User: Which surface of the toxin Doc does this antibody Fv cover?

Target sequence: MTTFLTKEEVISAHYFMMKKMNDADQAGVKDHGLLESAVHRPQQCVFGEDAYPNLFDKAAALLESLVKNHCFHNGNKRTAYLVTKSFLMINGKHLGMERVYAVEFIVDIAKGIHSLETTAFILKEYSVDR

Starting binder: VH: EVQLVQSGAEVKKPGSSVKVSCKASGGTFRNSAFSWVRQAPGQGLEWMGGIFVPLGTINYAQKFQGRVTITADESTSTAYMELSSLRSEDTAVYYCARTWYDNGEESHSWGQGTLVTVSS VL: NFMLTQPHSVSESPGKTVTISCTRSSGDFENYVFYWYQQRPGSAPTTVIYRNNERPSGVPDRFSGSIDSSSNSASLTISGLKTEDEADYYCQSFDISTNIRVFGGGTKLTVL

Folding the sequences together gives this model.
């Protein structure tokens, strides 16, 4: 059974990350509708079945939407990574990507280079059970 | 059914290089991780290095750092391992191994092995 | 880095259960996942367990993997032993932080 983050938890993570980076004055939700959409994407069902059946498919959907939707005024990529790492953590997985690779990975998602399946593969490969 | 087909056996002189190929079929090549593993006669398996194709990251076992080069060619669906400055101790069967994703399922395959004989 | 220690050999009768251990010499398991491979004489290895406890398609469910971080060990358990299970078995650790893999020395399983 998958545990999902709420919109409020994602916003809280965004403000925490922005404060930690000394960018608190640039924090904030730009588009609440797009944020709601991104946060709920992992839970989507089609004809009574999960659109994203595996944990890492859900994580990939969440990550992709937060990277691409531009829900925040600033810090969208960094927020997306932190939120995805938190989502995996509350579901028993530790995402341990090296920083240089994580930055390149997120930029490639923003460019549309990775399919959703490739994104899920990368997230799984760099995760361990806790 | 996915198959990894490696290049044929080679006999090499000390000091030369060998390049072993591993042609993959099945799945999306980009969604692959490859490992190169060798096995000397009567010995266990030894990891040499690997490539994670989606990110282009390459890592080598410390023992082989400086002598091994691992690459992948997406256009031909082929992974390569080149070992230089060969010695008689490098006589072994060299395997490629592939992990790839297909609809969230992880698949695994091993090549048939390539015998490399280094004779003085 | 570290060493993975496996018993040199194990034996058991058909229909019984065997457990092959794989113990890391130092460090902790926090960033590691474990794999198990079977190799019959004259053949390439095959993967029987990946990421600690998952089975590739086609591997019987009588093969199972587990980890025990308190003893720094991973285990392969084969229940309902069959004569075709007689092979060499290798554990491998994968460090997600460095992408480095290390093999254990291998265990020869004899089914008597």
């Amino acid at each position: 059974m998958t545990t999902f983050l709420t919109k409020e938890e994602v916003i809280s993570a965004h403000y925490f990350m922005m404060k930690k980076m000394n960018d608190a004055d640039q924090a904030g939700v730009k588009d609440h509708g797009l944020l709601e959409s991104a946060v709920h994407r992992p839970q989507q069902c089609v004809f009574g079945e999960d659109a994203y059946p595996n944990l890492f498919d859900k994580a990939a959907a969440l990550l992709e939407s937060l990277v691409k939707n531009h829900c925040f005024h600033n810090g969208n990529k960094r927020t997306a990574y932190l939120v995805t790492k938190s989502f995996l953590m509350i579901n028993g997985k530790h995402l341990g990507m090296e920083r240089v690779y994580a930055v390149e990975f997120i930029v490639d998602i923003a460019k549309g280079i990775h399919s959703l399946e490739t994104t899920a593969f990368i997230l799984k490969e760099y995760s361990v059970d806790r | 059914e996915v198959q990894l087909v490696q290049s044929g056996a080679e006999v090499k002189k000390p000091g030369s290089s060998v390049k072993v190929s591993c042609k993959a079929s099945g799945g999306t090549f980009r969604n692959s991780a490859f490992s190169w593993v060798r096995q000397a006669p009567g010995q266990g398996l030894e990891w040499m290095g690997g490539i994670f194709v989606p990110l282009g990251t390459i890592n080598y076992a410390q023992k082989f750092q400086g002598r091994v080069t691992i690459t992948a060619d997406e256009s031909t669906s082929t992974a390569y391992m080149e070992l230089s400055s060969l010695r008689s101790e490098d006589t072994a069967v060299y395997y490629c191994a592939r992990t790839w994703y297909d609809n969230g399922e992880e698949s695994h395959s091993w090549g048939q092995g390539t015998l490399v004989t280094v004779s003085s | 880095n570290f060493m993975l220690t496996q018993p040199h050999s194990v034996s058991e009768s058909p229909g019984k259960t065997v457990t092959i251990s794989c113990t890391r010499s130092s460090g902790d398991f926090e960033n590691y996942v474990f794999y198990w491979y079977q190799q019959r004489p004259g053949s390439a290895p095959t993967t029987v367990i990946y990421r600690n406890n998952e089975r590739p398609s086609g591997v019987p469910d009588r093969f199972s993997g587990s980890i025990d971080s308190s003893s720094n060990s991973a285990s392969l358990t084969i229940s309902g032993l069959k004569t075709e299970d007689e092979a060499d078995y290798y554990c491998q650790s994968f460090d997600i932080s460095t992408n480095i893999r290390v093999f254990g020395g291998g265990t020869k399983l004899t089914v008597l």

Advisor: It covers the helix carrying E117, T118, F121, I122, K124, E125 and Y126, and the following stretch out to R130. The heavy chain meets mostly the helix, while the light chain reaches from K124 onward. All structures and binding outcomes here come from computation rather than experiment.

Binder residues carry H: or L: for the heavy or light chain, and unprefixed residues are the target's. Numbering is sequential along each chain. Each candidate is compared with the parent sequence, the best design so far.

User: Is the H:Y101P variant predicted to bind more tightly than the parent sequence?

Advisor: No, predicted binding is essentially unchanged, and the mutation is not kept. This CDR-H3 tyrosine rests against F121. Proline preserves that contact and adds E117. Nearby, H:D102 no longer sits near the like charge of E117, but H:N103 loses its backbone hydrogen bond to E117 and H:P54 leaves T118. L:E30 gains a backbone hydrogen bond to R130. These changes plausibly cancel.

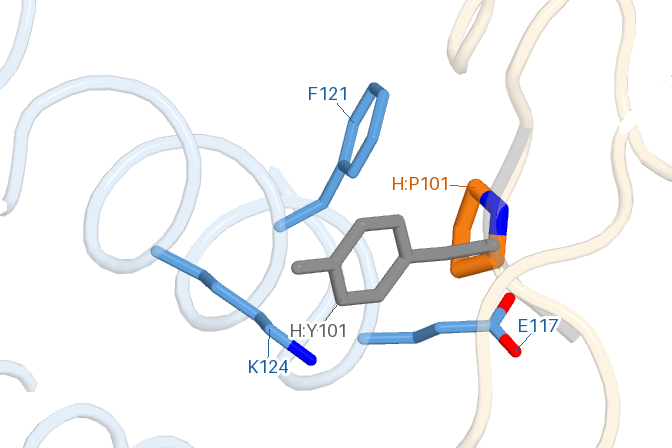
H:Y101P beside E117, F121 and K124, with the old side chain gray, the new one orange and target residues blue. Each close-up shows one of several predicted models, with close polar atoms joined by dashes; the discussion ignores those that don't recur across predictions.

User: In which direction does H:D102N/H:G104D shift predicted affinity?

Advisor: Downward; predicted affinity drops sharply. In the parent's CDR-H3, H:D102 lies near E117, and H:G104 grazes N54 and E117. The candidate has no reliable placement on the target. Replacing glycine with aspartate may strain the loop or reintroduce repulsion from E117, but the two mutations' effects cannot be separated.

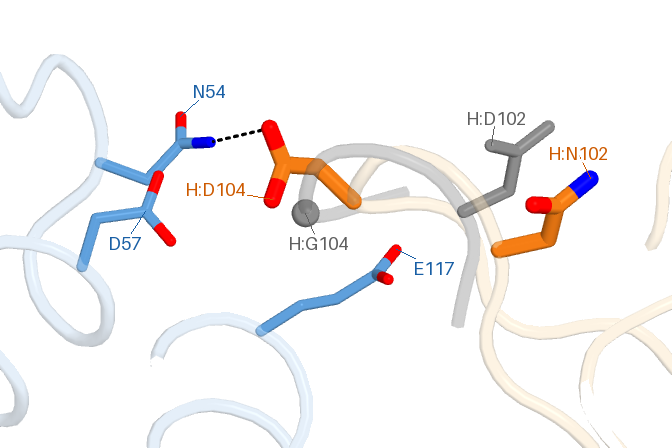
H:D102N/H:G104D with target residues N54, D57 and E117.

User: Does H:F52Y/L:E30V make this a better binder in the predictions?

Advisor: No, it is predicted to be a far worse one. H:F52 in CDR-H2 lies against F121, I122, E125 and Y126, as does the tyrosine. In CDR-L1, valine gives up the salt bridge from L:E30 to R130 and finds no lasting contact. H:N31 also loses its hydrogen bond to E117. The cost could come from the missing charge pair, a hydroxyl in a largely hydrophobic patch, or both.

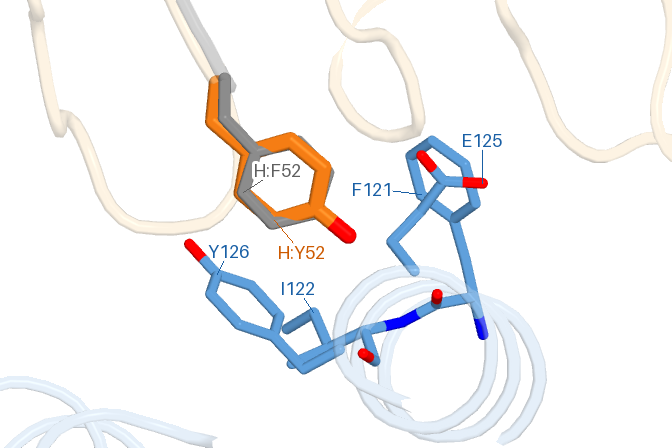
H:F52Y among F121, I122, E125 and Y126.

User: Is H:P54A worth pursuing for binding?

Advisor: No, it is predicted to bind much worse. This CDR-H2 proline nestles against T118, F121 and I122, and with alanine no dependable complex emerges. The ring probably supplies both nonpolar contact and a backbone restraint that shapes the loop.

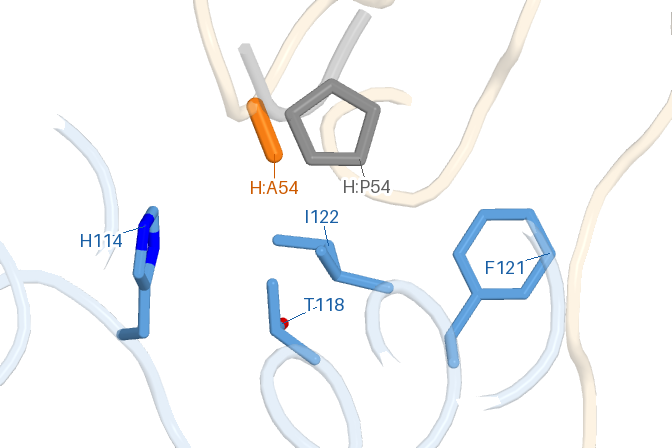
H:P54A beside T118, F121 and I122.

User: Is predicted binding gained or reduced with H:Y101H?

Advisor: Predicted binding is greatly reduced. Tyrosine leans on F121, whereas the histidine variant cannot be placed with confidence. Since proline is tolerated, an aromatic ring is not the requirement. Histidine may be too polar for this spot.

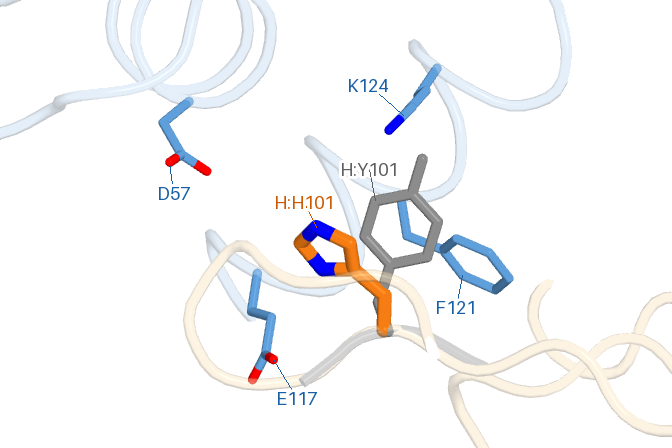
H:Y101H with D57, E117, F121 and K124.

User: Is H:P54M/L:Y32F expected to bind more tightly than the parent sequence?

Advisor: No; modelled binding is far weaker. The candidate replaces the proline on the target helix and removes a hydroxyl from L:Y32, a CDR-L1 residue that only brushes V128. Its bound arrangement is uncertain. The alanine result makes losing proline the likelier cause, though L:Y32F is not tested alone.

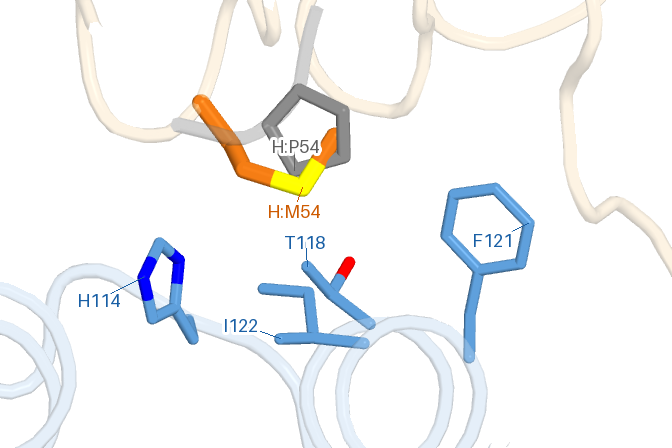
H:P54M near H114, T118, F121 and I122.

User: Which way does H:E106R move predicted affinity?

Advisor: Downward; computed affinity falls steeply. H:E106 in CDR-H3 forms a salt bridge with K124 while lying near the like-charged E125. Arginine might seem a partner for E125, but the variant settles into no trustworthy position. A long, positive side chain beside K124 is a plausible reason.

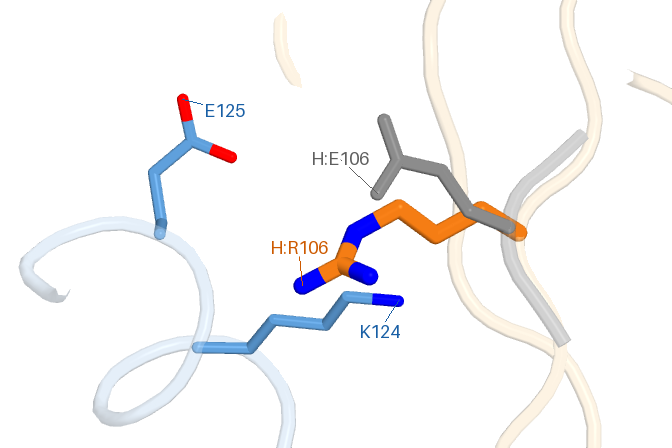
H:E106R, laid onto the earlier design's pose, beside K124 and E125.

User: Do the predictions make H:P54Y/L:Y50W a better binder?

Advisor: No, they make it a much worse one. Tyrosine replaces the proline that meets T118, F121 and I122, while tryptophan enlarges a framework residue at the edge of K124. The complex is too uncertain to show new contacts. Proline loss could again suffice, so this says little about the tryptophan.

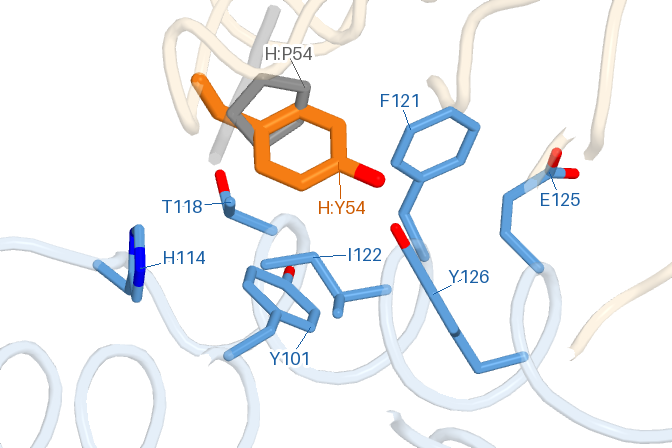
H:P54Y with T118, F121, I122 and Y126.

User: Does H:L55Y merit pursuing?

Advisor: No, it is expected to bind worse. The CDR-H2 leucine covers I122 and Y126. Tyrosine retains I122, reaches F105 and H114, and hydrogen-bonds to D108 and H114, but it leaves Y126. Apparently these additions do not compensate for leucine's fit, perhaps because polar groups must shed water to pair up.

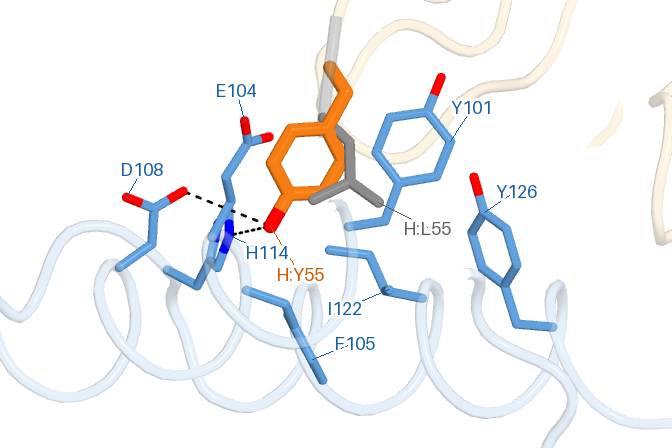
H:L55Y among F105, D108, H114, I122 and Y126.

User: Is modelled binding gained or reduced with L:I96V?

Advisor: Modelled binding is gained, and L:I96V enters the parent sequence. Isoleucine in CDR-L3 touches G96, Y126, S127 and V128, while valine keeps Y126 and V128. A smaller side chain that is still branched and hydrophobic may sit more comfortably, although the contacts alone do not explain the gain.

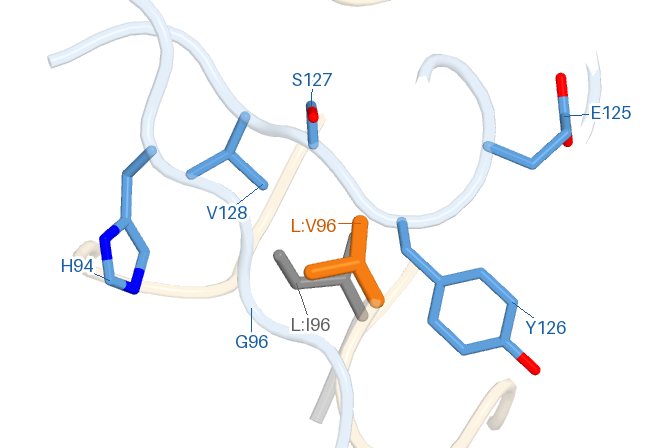
L:I96V beside G96, Y126, S127 and V128.

User: Is H:P54W/H:T99H predicted to bind more tightly than this new parent?

Advisor: No; predicted binding is much weaker. Bulky tryptophan replaces the proline against the helix, and histidine replaces a CDR-H3 threonine that skims F121 and E125. No convincing binding geometry results. This fits the other H:P54 replacements, though H:T99H may contribute.

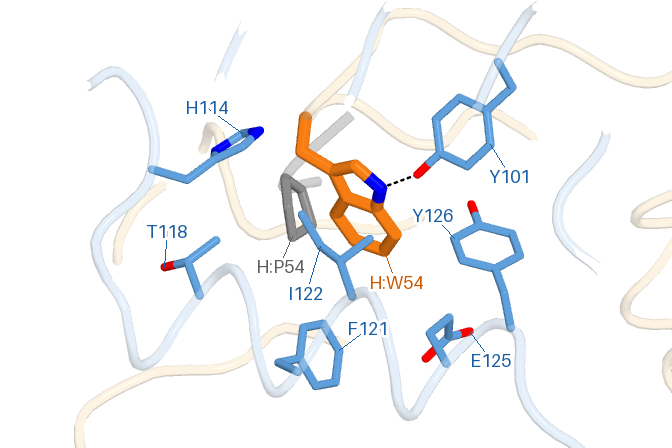
H:P54W with H114, T118, F121 and I122.

User: What shift in affinity is expected from H:L55I/H:G104I?

Advisor: Downward; affinity is expected to drop. H:I55 touches I122 and Y126 just as leucine does. In the current parent, H:G104 makes a backbone hydrogen bond to N54, whereas H:I104 has no consistent partner. H:Y101 also loses contact with A120, and H:D102 is no longer close to E117. That suggests a disturbed CDR-H3, but neither mutation is isolated.

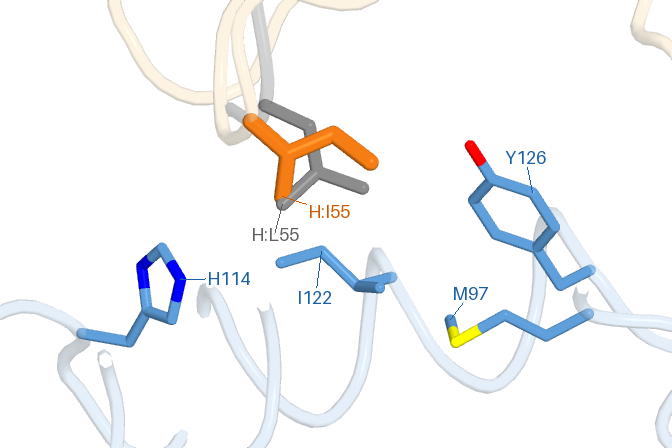
H:L55I beside M97, H114, I122 and Y126.

User: Does L:Y50F/L:S97D make a better predicted binder?

Advisor: No, its predicted binding is about the same, so the parent stays. Framework position L:50 remains at the fringe of K124. In CDR-L3, aspartate brushes G96 and E98 as serine does, plus M97. Relative to the current parent, L:E30 gains a salt bridge, a backbone hydrogen bond and packing with R130, yet these bring no evident net benefit.

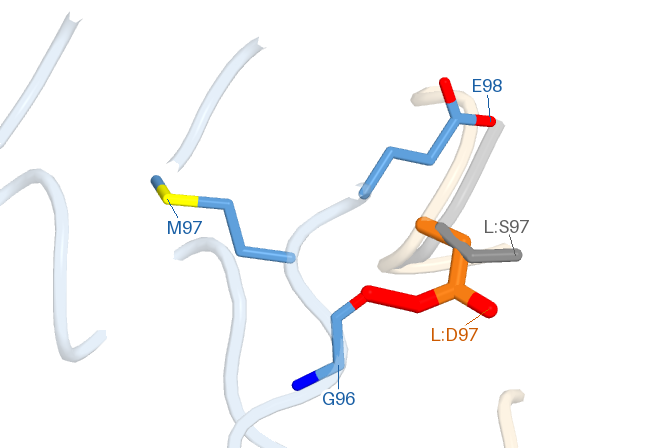
L:S97D near G96, M97 and E98.

User: Is the H:E106N variant worth pursuing?

Advisor: Yes, it is predicted to bind better, and it joins L:I96V in the parent sequence. Asparagine trades glutamate's salt bridge with K124 for a hydrogen bond and removes the negative charge near E125. L:Y50 also gains a hydrogen bond to E125. Beside these oppositely charged target residues, glutamate and arginine probably each repel one, while a neutral amide repels neither.

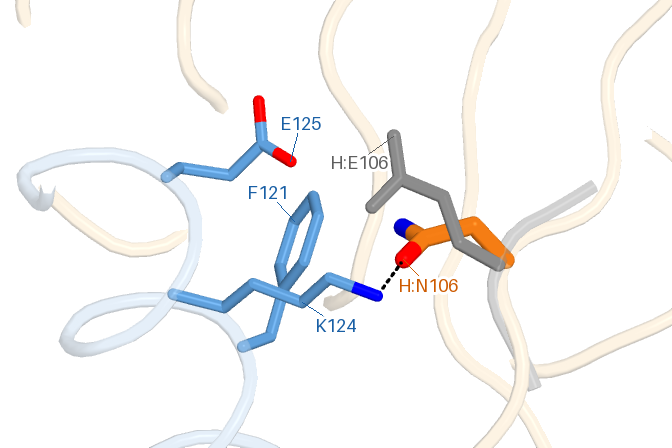
H:E106N with F121, K124 and E125.

User: Is computed binding gained or reduced with H:T57R/L:N99L?

Advisor: Computed binding is gained, and both mutations are carried forward. In CDR-H2, arginine retains threonine's contact with the target's Y101, adding a salt bridge to E98 and a hydrogen bond to Y126. In CDR-L3, asparagine only grazes the target's Y101 and Y126, whereas leucine packs against Y126. L:V96 picks up S127, while L:Y50 loses its hydrogen bond to E125. Both new side chains look useful, but neither can be credited separately.

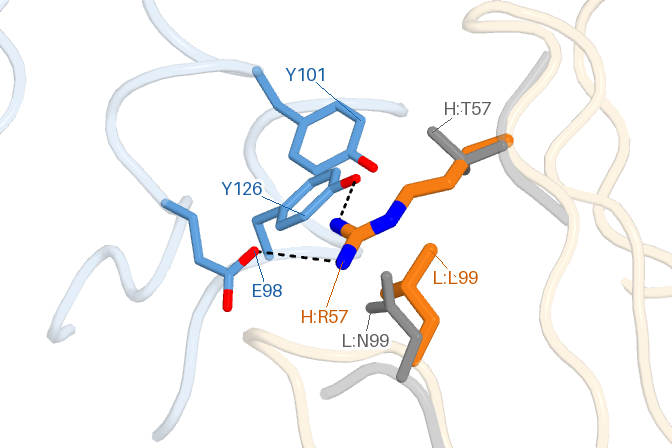
H:T57R/L:N99L with target residues E98, Y101 and Y126.

User: Which design is best overall?

Advisor: The one carrying H:T57R/H:E106N/L:I96V/L:N99L. It is predicted to bind far better than the start, with a confidently modelled interface.

Final binder: VH: EVQLVQSGAEVKKPGSSVKVSCKASGGTFRNSAFSWVRQAPGQGLEWMGGIFVPLGRINYAQKFQGRVTITADESTSTAYMELSSLRSEDTAVYYCARTWYDNGENSHSWGQGTLVTVSS VL: NFMLTQPHSVSESPGKTVTISCTRSSGDFENYVFYWYQQRPGSAPTTVIYRNNERPSGVPDRFSGSIDSSSNSASLTISGLKTEDEADYYCQSFDVSTLIRVFGGGTKLTVL

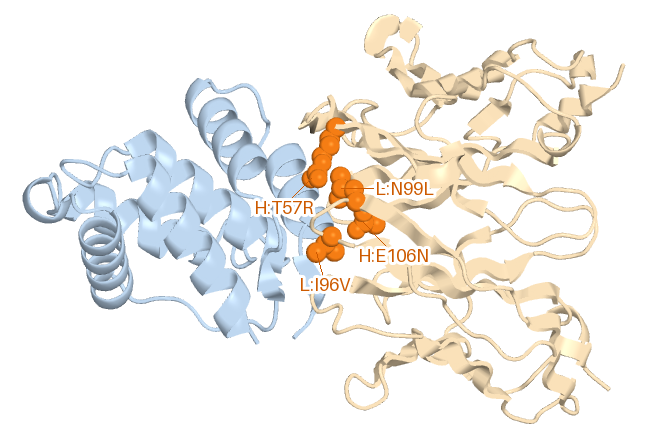
The whole final complex, with the target pale blue, the binder pale orange and side chains that differ from the start as orange spheres.

User: What does this target want from a binder?

Advisor: The predictions favor close-fitting nonpolar cover over F121, I122, Y126 and V128. H:F52, H:P54 and H:L55 supply the core, with H:Y101 on F121, a compact valine at L:96 and, in the best combination, leucine at L:99.

Around that core, they favor polar groups suited to all their neighbors: neutral asparagine at H:106 beside K124 and E125, and arginine at H:57 toward E98, tested only alongside L:N99L. The best design also keeps L:E30 paired with R130, L:E54 paired with K124, H:N31 hydrogen-bonded to E117 and T118, and L:R51 bonded to the backbone of K124 and S127.

They disfavor replacing H:P54, or placing tyrosine at H:55, histidine at H:101 or arginine at H:106. Keeping H:G104, H:F52 and L:E30 also looks prudent, though that evidence comes from paired mutations. On this surface, predicted binding seems to follow fit and local charge more than added contacts.